# Fitting a helical minibinder to the strands and loops of UPF0235 protein HY319_05695

The site on UPF0235 protein HY319_05695 posed a problem of mixed chemistry. Its strands and loops placed hydrophobic side chains among histidines, acids and bases. A binder had to cover the nonpolar surface while compensating any polar groups that it cut off from water.

Target sequence: MVELDLHRDGDVLSVRIRVVPRARKAELAGIEAGALVVRIPAPPVEGKANEAVREFLAKAFRLRKSQVEIKTGEKSRHKIVVLRGAEPDRIRALAQGKE

Starting binder, 79 residues: SEEDEAEAERIYQAARRKLLRIQRRILAGENPAELSQEMFGEYVKAFTLLRRKGDKPAADRLAELYAELIDEIIEAAAQ

Here is the predicted structure of the unmutated complex.
Amino acid sequence: MVELDLHRDGDVLSVRIRVVPRARKAELAGIEAGALVVRIPAPPVEGKANEAVREFLAKAFRLRKSQVEIKTGEKSRHKIVVLRGAEPDRIRALAQGKE
Amino acid sequence: SEEDEAEAERIYQAARRKLLRIQRRILAGENPAELSQEMFGEYVKAFTLLRRKGDKPAADRLAELYAELIDEIIEAAAQ
Repeated sequence: MVELDLHRDGDVLSVRIRVVPRARKAELAGIEAGALVVRIPAPPVEGKANEAVREFLAKAFRLRKSQVEIKTGEKSRHKIVVLRGAEPDRIRALAQGKE
Repeated sequence: SEEDEAEAERIYQAARRKLLRIQRRILAGENPAELSQEMFGEYVKAFTLLRRKGDKPAADRLAELYAELIDEIIEAAAQ
């Protein structure tokens, strides 16, 4: 069973993600061990991978880029992404491919 | 300052104890999805507090601990 690890504090929603670089295309690849798996075509160069993730998630969740922030140190493989003004139920649904 | 560093260490150690307690319950097979949520919540709260106090070394240290504990859970589940 797969549930996405989320933490809500007011209008701020923290989401755990795992980034898979060097993919054929940018895509959400489901939930594994509580983390949203994000495939990114970008090389595993830390700054470039994080920028690609931020841009892709903004698009995928229909948020402005300013609403998406990589919070954890850029080198960590278990990143925290902050989504401002996002609804938890909608994020869970999108992460599971239901929207 | 020395007092700020001592406080950051207390925050880190309190979070570490909570994360380890939750991890042991997950490894024992207790409600892993629910406990994973709880573990993430405790981690995010402590990490955010350390960052607000400006103690990046302690926050980075906590992030590394969390990643290690999660990897151990994933590895155990693969057995």

All structures and outcomes here came from computed predictions, not from measurements of binding.

In the starting model, the binder's second helix lay across the target's strands, presenting Phe40, Tyr43 and Val44, while its third helix reached target Arg16 and the loop bearing Arg77 and His78. Each mutant carried one change to the binder and was compared with the incumbent, the best design up to that point.

## 1. Isoleucine in place of Ala67

The Ile67 mutant was predicted to bind less avidly than the incumbent. Alanine, on the binder's third helix, rested against target His78, and isoleucine did the same. The added hydrocarbon found no new partner and may have been ill suited to this polar loop. A salt bridge appeared between binder Arg52 and target Asp9, but the change was dropped.

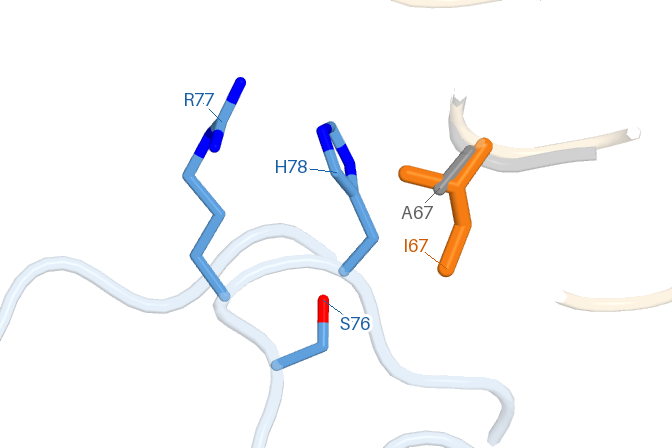
Isoleucine (orange) in place of binder Ala67 (gray), with target Ser76, Arg77 and His78 (blue). Each close-up shows one of several predicted models, with close polar atoms joined by dashes; the discussion ignores those that don't recur across predictions.

## 2. Lysine in place of Ala67

With lysine at position 67, the design was a weaker predicted binder than the incumbent. The contact with target His78 vanished and lysine found no lasting substitute, although binder Arg52 again paired with target Asp9. A positive charge was plausibly unwelcome so near target Arg77. Alanine stayed.

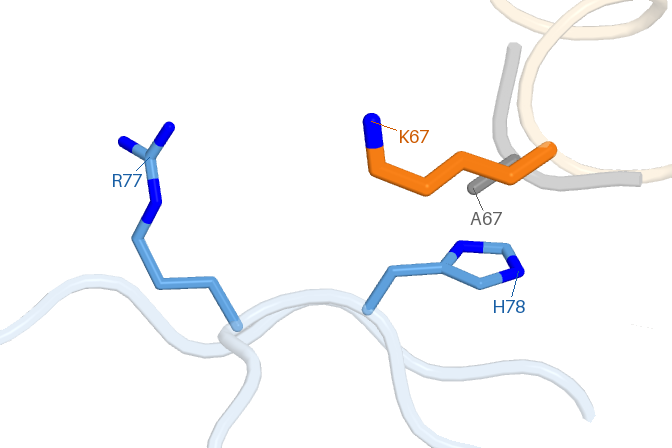
Lysine in place of binder Ala67, with target Arg77 and His78.

## 3. Phenylalanine in place of Tyr66

Phenylalanine at position 66 roughly matched the incumbent in the predictions. Tyrosine had both leaned on target Arg16 and hydrogen-bonded to it, whereas phenylalanine kept only the packing. The hydroxyl therefore seemed to add little, as can happen when an interface hydrogen bond merely replaces one to water. A tie did not displace the incumbent.

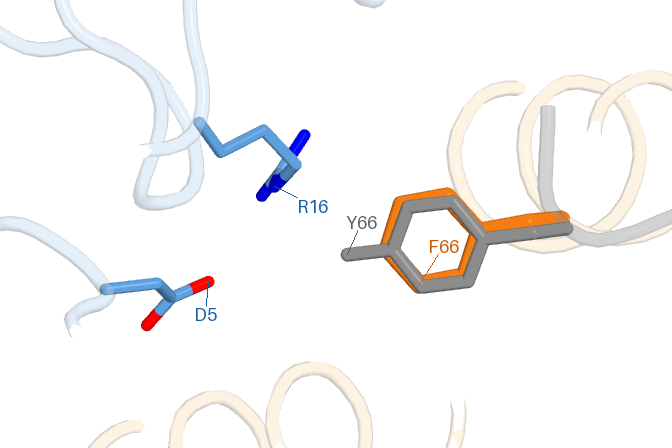
Phenylalanine in place of binder Tyr66, with target Asp5 and Arg16.

## 4. Alanine in place of Val44

As modelled, the Ala44 mutant engaged the target far less strongly than the incumbent did. Valine nestled against target His7, Ser14 and Ile80, which alanine only grazed, and binder Ile70 also lost its contact with target Arg16. Removing the two methyl groups probably left a gap over the strands. Valine was retained.

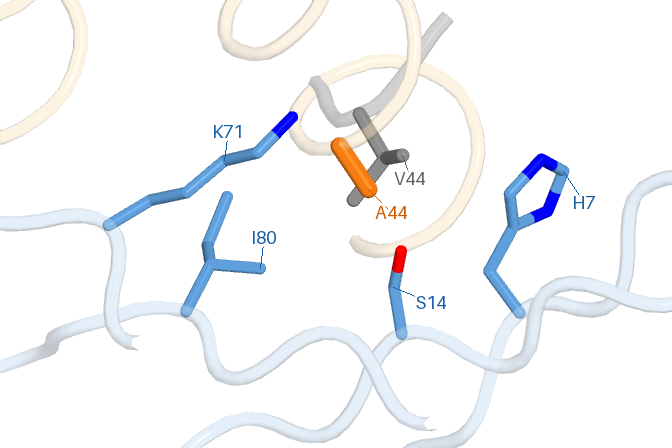
Alanine in place of binder Val44, with target His7, Ser14, Lys71 and Ile80.

## 5. Tryptophan in place of Ser36

The Trp36 mutant was expected to bind less avidly than the incumbent and was discarded. Serine had hydrogen-bonded to target Asp5; tryptophan instead lay against target Ala33. The backbone hydrogen bond between binder Gln37 and target Asp5 disappeared too. The new nonpolar contact apparently failed to repay the polar ones it cost.

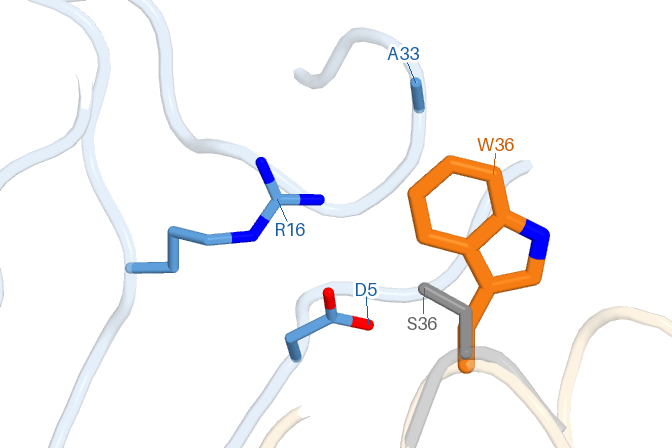
Tryptophan in place of binder Ser36, with target Asp5, Arg16 and Ala33.

## 6. Aspartate in place of Arg52

Aspartate at position 52 made a stronger predicted binder than the incumbent. Neither the old nor the new side chain, at the end of the second helix, touched the target consistently, so direct contacts did not explain the gain. Reversing the charge might have acted through longer-range electrostatics or on the binder itself. The Asp52 mutant became the incumbent.

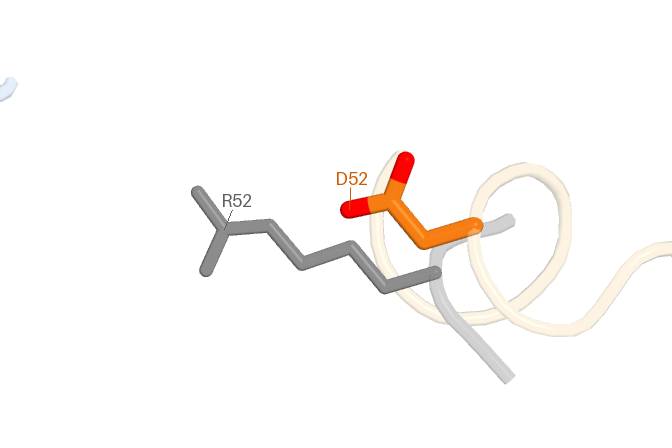
Aspartate in place of binder Arg52, with no target residue near enough to be drawn.

## 7. Asparagine in place of Gly41

Asparagine at position 41 underperformed the incumbent in the calculations. Glycine had scarcely reached target His7, while asparagine pressed against it. Binder Arg51 gained packing with target Lys71, but binder Gln37, Val44 and Lys45 lost theirs with target Leu6, Ile80 and His7, respectively. The added bulk seemed to unsettle its neighbours, and glycine remained.

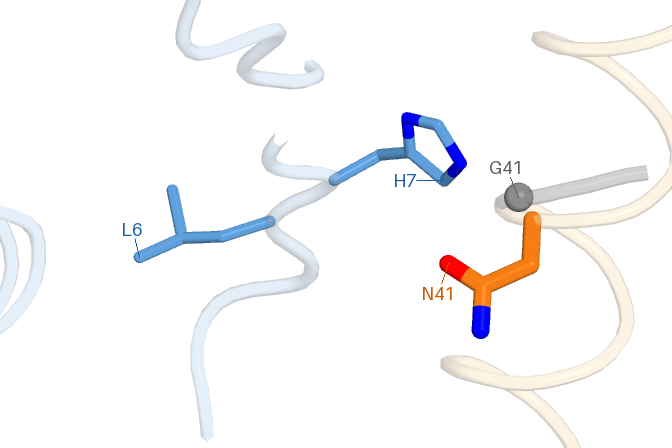
Asparagine in place of binder Gly41, with target Leu6 and His7.

## 8. Tyrosine in place of Phe47

The Tyr47 mutant was computed to engage the target about as strongly as the incumbent did. Either ring lay against target Lys71, Thr72 and Ile80, suggesting that the hydroxyl was easily accommodated. Binder Thr48 gained a hydrogen bond to target Lys71, and binder Tyr66 met target His78, without evident benefit. Phenylalanine was kept.

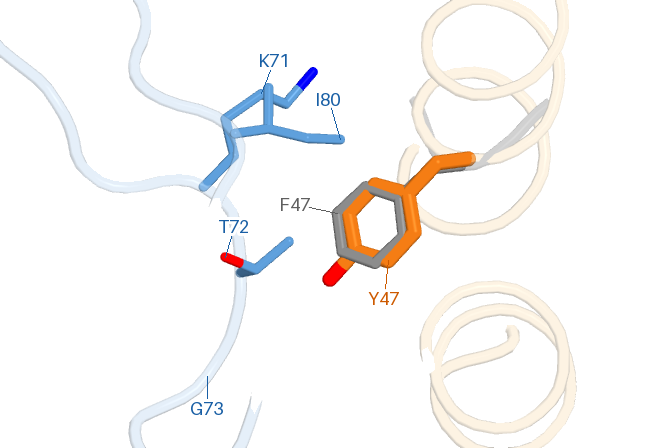
Tyrosine in place of binder Phe47, with target Lys71, Thr72, Gly73 and Ile80.

## 9. Isoleucine in place of Val44

The Ile44 mutant was predicted to bind less avidly than the incumbent. Isoleucine preserved valine's contacts with target His7 and Ile80 but lost Ser14. Around it, binder Phe40 reached target Ile80, and binder Tyr43 and Thr48 gained hydrogen bonds, while binder Gln37, Lys45 and Phe47 each gave up some packing. The extra carbon appeared to force a less favorable arrangement, so valine stayed.

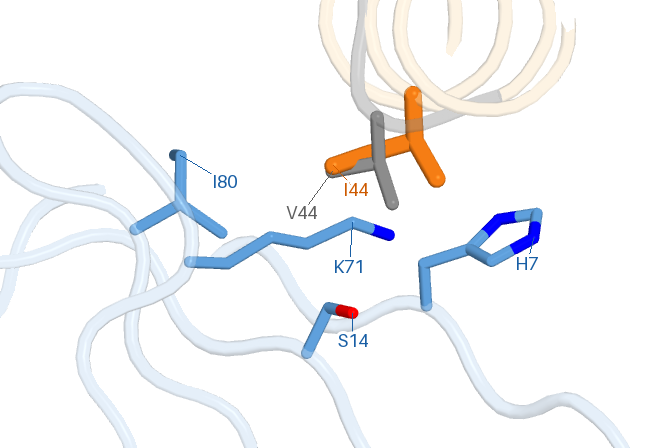
Isoleucine in place of binder Val44, with target His7, Ser14, Lys71 and Ile80.

## 10. Asparagine in place of Gln37

With asparagine at position 37, the design was a stronger modelled binder than the incumbent. It kept the backbone hydrogen bond with target Asp5 and the hydrogen bond to the main chain of target Leu6, while shedding glutamine's packing against both. Binder Thr48 gained a hydrogen bond to target Lys71, and binder Ile70 parted from target His78. The shorter amide may have made the same bonds with less flexibility to surrender. Asn37 joined Asp52 in the new incumbent.

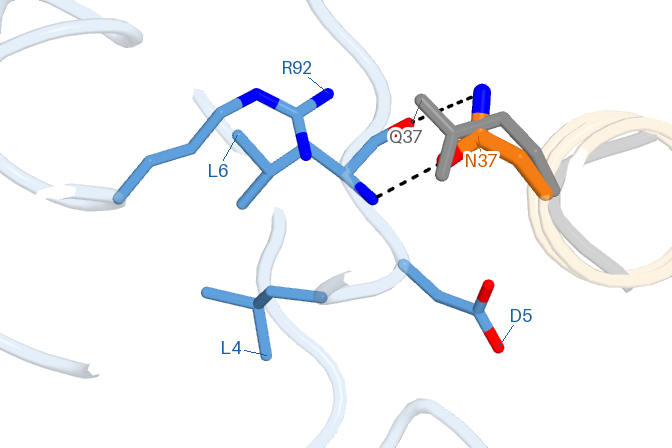
Asparagine in place of binder Gln37, with target Leu4, Asp5, Leu6 and Arg92.

## 11. Valine in place of Lys18

Valine at position 18 came out about level with the incumbent in predicted binding. This position lay on the binder's first helix, where neither lysine nor valine held any persistent contact with the target. That separation probably accounted for the indifference, and the change was not carried forward.

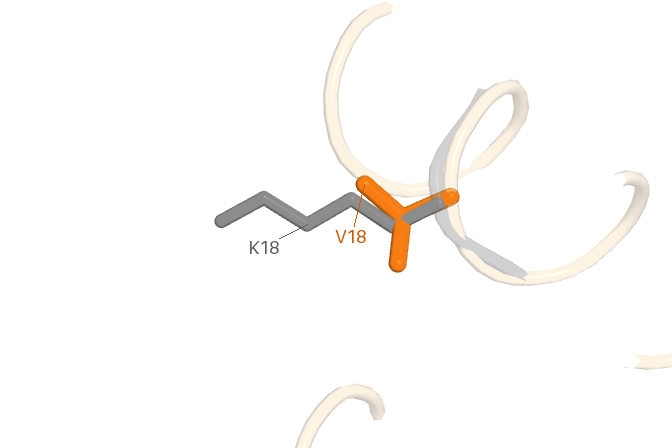
Valine in place of binder Lys18, with no target residue close enough to appear.

## 12. Isoleucine in place of Val44, alongside Asn37

On the incumbent that now carried Asn37, isoleucine at position 44 was modelled to engage the target far less strongly than valine did. This time it kept target His7, Ser14 and Ile80 as partners. Binder Ala33 met target Glu3 and binder Ala67 met target Arg77, but binder Arg51 came close to the similarly charged target Lys71. Repulsion may have contributed, although the local contacts did not explain so large a loss. The mutant was set aside.

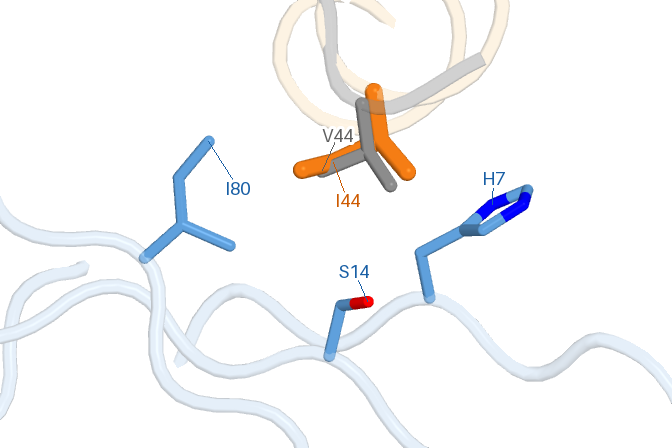
Isoleucine in place of binder Val44, with target His7, Ser14 and Ile80.

## 13. Tyrosine in place of Phe40

The Tyr40 mutant was expected to bind far less avidly than the incumbent. Phenylalanine had spanned target Asp5, Leu6 and His7 together with Ser14, Val15 and Arg16. With tyrosine, no reliable bound arrangement emerged, so its contacts could not be read. Such an enclosed ring plausibly had neither room nor a partner for a hydroxyl. Phenylalanine remained.

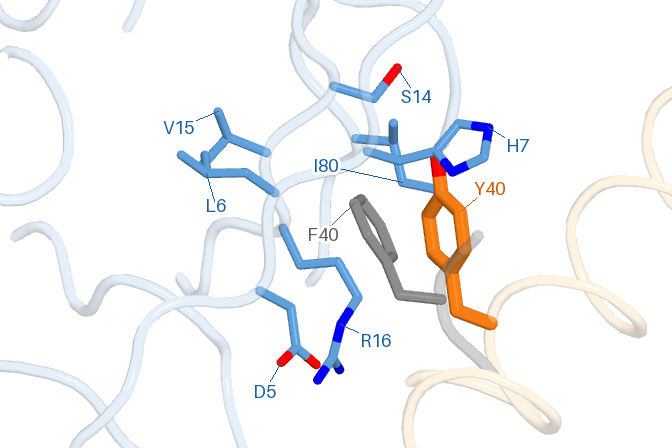
Tyrosine in place of binder Phe40, with target Asp5, Leu6, His7, Ser14, Val15, Arg16 and Ile80.

## 14. Phenylalanine in place of Tyr43

Phenylalanine at position 43 gave a weaker predicted binder than the incumbent. Both rings touched target Ile80, but in the mutant that residue lost binder Val44 and gained binder Phe40; binder Ala33 also reached target Glu3. Tyrosine had shown no hydrogen bond to the target in the incumbent, so the hydroxyl's value was unclear, though the shifted packing may have mattered. Tyrosine was kept.

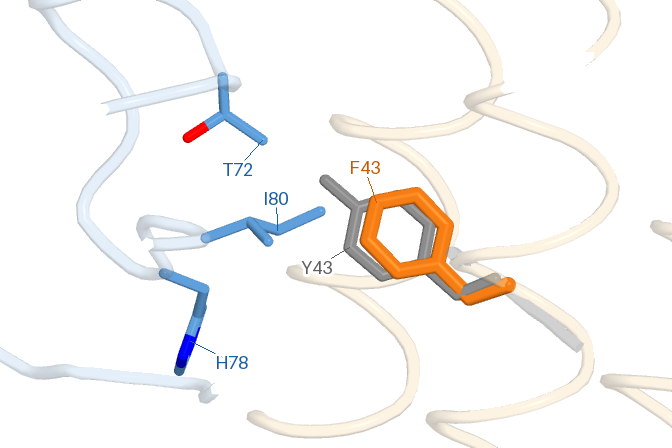
Phenylalanine in place of binder Tyr43, with target Thr72, His78 and Ile80.

## 15. Tyrosine in place of Asn37

Tyrosine at position 37 fell far short of the incumbent in the predictions. Asparagine had hydrogen-bonded with target Asp5 and Leu6, whereas the mutant could not be placed on the target with any certainty. A bulky ring presumably could not stand in for an amide so close to the target's main chain. The change was rejected.

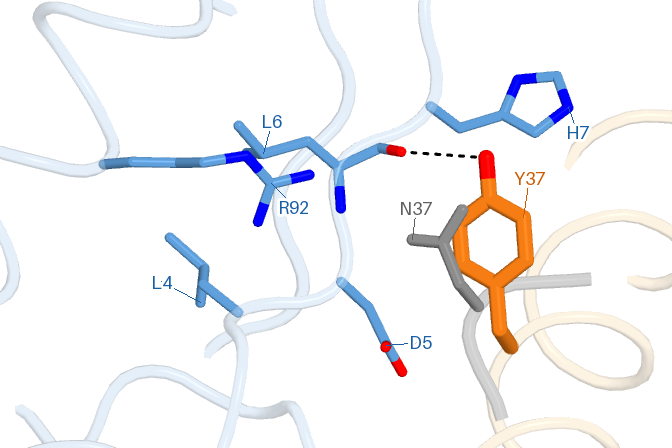
Tyrosine in place of binder Asn37, with target Leu4, Asp5, Leu6, His7 and Arg92.

## 16. Histidine in place of Gly41

As computed, the His41 mutant engaged the target far less strongly than the incumbent did. Where glycine had only brushed target His7, histidine packed against it and formed a hydrogen bond. Yet binder Val44 lost target Ile80, just as it had with asparagine here. A large side chain may have propped the helix away from the strands. Glycine stayed.

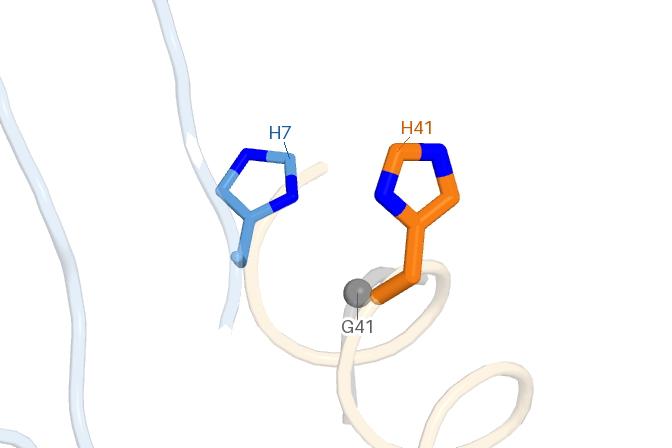
Histidine in place of binder Gly41, with target His7.

## 17. Serine in place of Gly41

The Ser41 mutant was predicted to bind about as well as the incumbent. Like histidine, serine added packing and a hydrogen bond with target His7, but it left binder Val44 against target Ile80, and binder Asn37 gained packing with target Asp5. The comparison suggested that small size mattered more here than bonding to His7. The incumbent was unchanged.

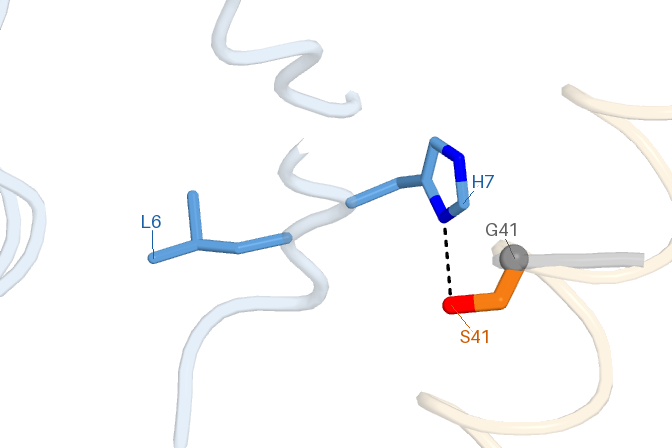
Serine in place of binder Gly41, with target Leu6 and His7.

## 18. Aspartate in place of Ala67

Aspartate at position 67 produced a stronger predicted binder than the incumbent. Alanine by now made only glancing contact with target His78. Aspartate hydrogen-bonded to the backbone of target Arg77 and His78 and rested against Arg77, while binder Tyr66 and Ile70 both settled against His78.

A carboxylate can accept hydrogen bonds from backbone NH groups, and its charge complements a basic loop. Neither isoleucine nor lysine offered that chemistry, which plausibly explained their different outcomes. Asp67 was carried forward.

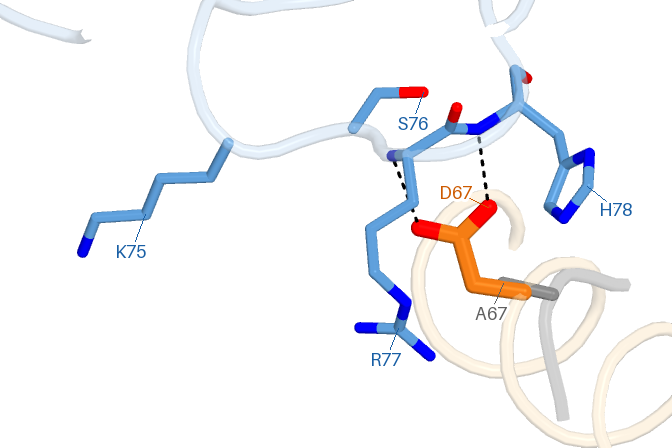
Aspartate in place of binder Ala67, with target Lys75, Ser76, Arg77 and His78.

## 19. Tyrosine in place of Arg51

Tyrosine at position 51 roughly equalled the incumbent in modelled binding. Arginine's hydrogen bond to the backbone of target Lys71 gave way to packing against that residue and a hydrogen bond to target Glu69. The exchange appeared to be about even, and arginine was retained.

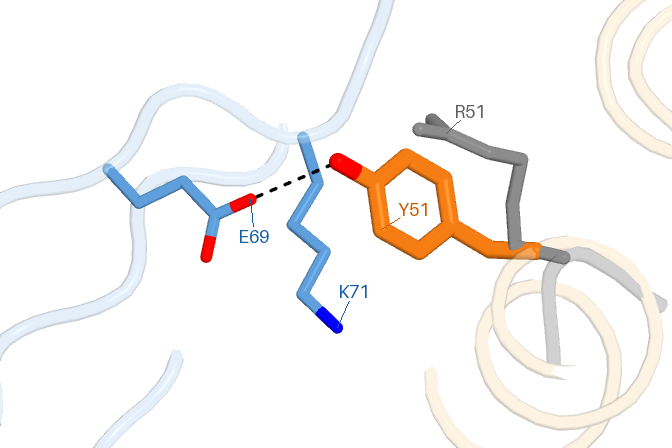
Tyrosine in place of binder Arg51, with target Glu69 and Lys71.

## The final design and what the target favored

The best design combined asparagine in place of Gln37, aspartate in place of Arg52 and aspartate in place of Ala67. It ranked far above the start in predicted binding, and its interface was modelled with confidence.

Final sequence: SEEDEAEAERIYQAARRKLLRIQRRILAGENPAELSNEMFGEYVKAFTLLRDKGDKPAADRLAELYDELIDEIIEAAAQ

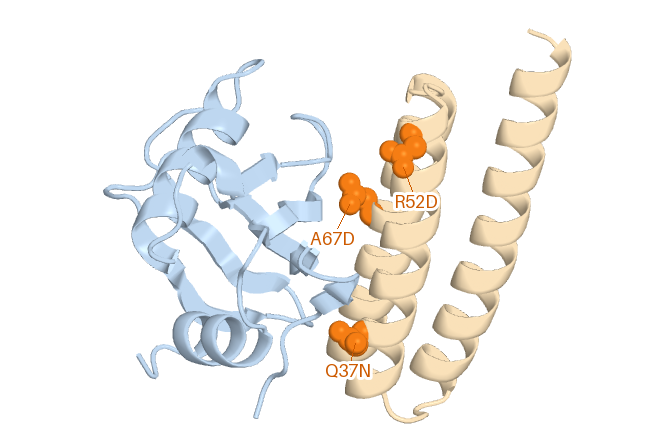
The final complex, with the target in pale blue, the binder in pale orange and the changed side chains Asn37, Asp52 and Asp67 as orange spheres.

The predictions favored a closely fitted core on the binder's second helix: phenylalanine at 40 across the target's strands, valine at 44 against target His7, Ser14 and Ile80, and tyrosine at 43 beside Ile80. Position 41 did best with glycine or serine.

Around that core, they favored short polar side chains, especially those able to bond with the target's backbone. Binder Ser36 and Asn37 served the target's Asp5 and Leu6 segment, while binder Asp67 met the Arg77 and His78 loop, alongside a salt bridge from binder Asp71 to Arg77 that no mutant tested. Aspartate was also preferred at binder position 52, for no reason visible in the contacts. There was latitude at 47 and 66, which accepted phenylalanine or tyrosine, and at 51, which accepted arginine or tyrosine.

The changes to avoid in the binder, by these predictions, were a hydroxyl on Phe40, a smaller or larger replacement for Val44, loss of the Tyr43 hydroxyl, bulk at 36, 37 or 41, and a large hydrophobic or positive side chain at 67. Extra contacts alone were a poor guide, since several mutants gained them and still ranked lower.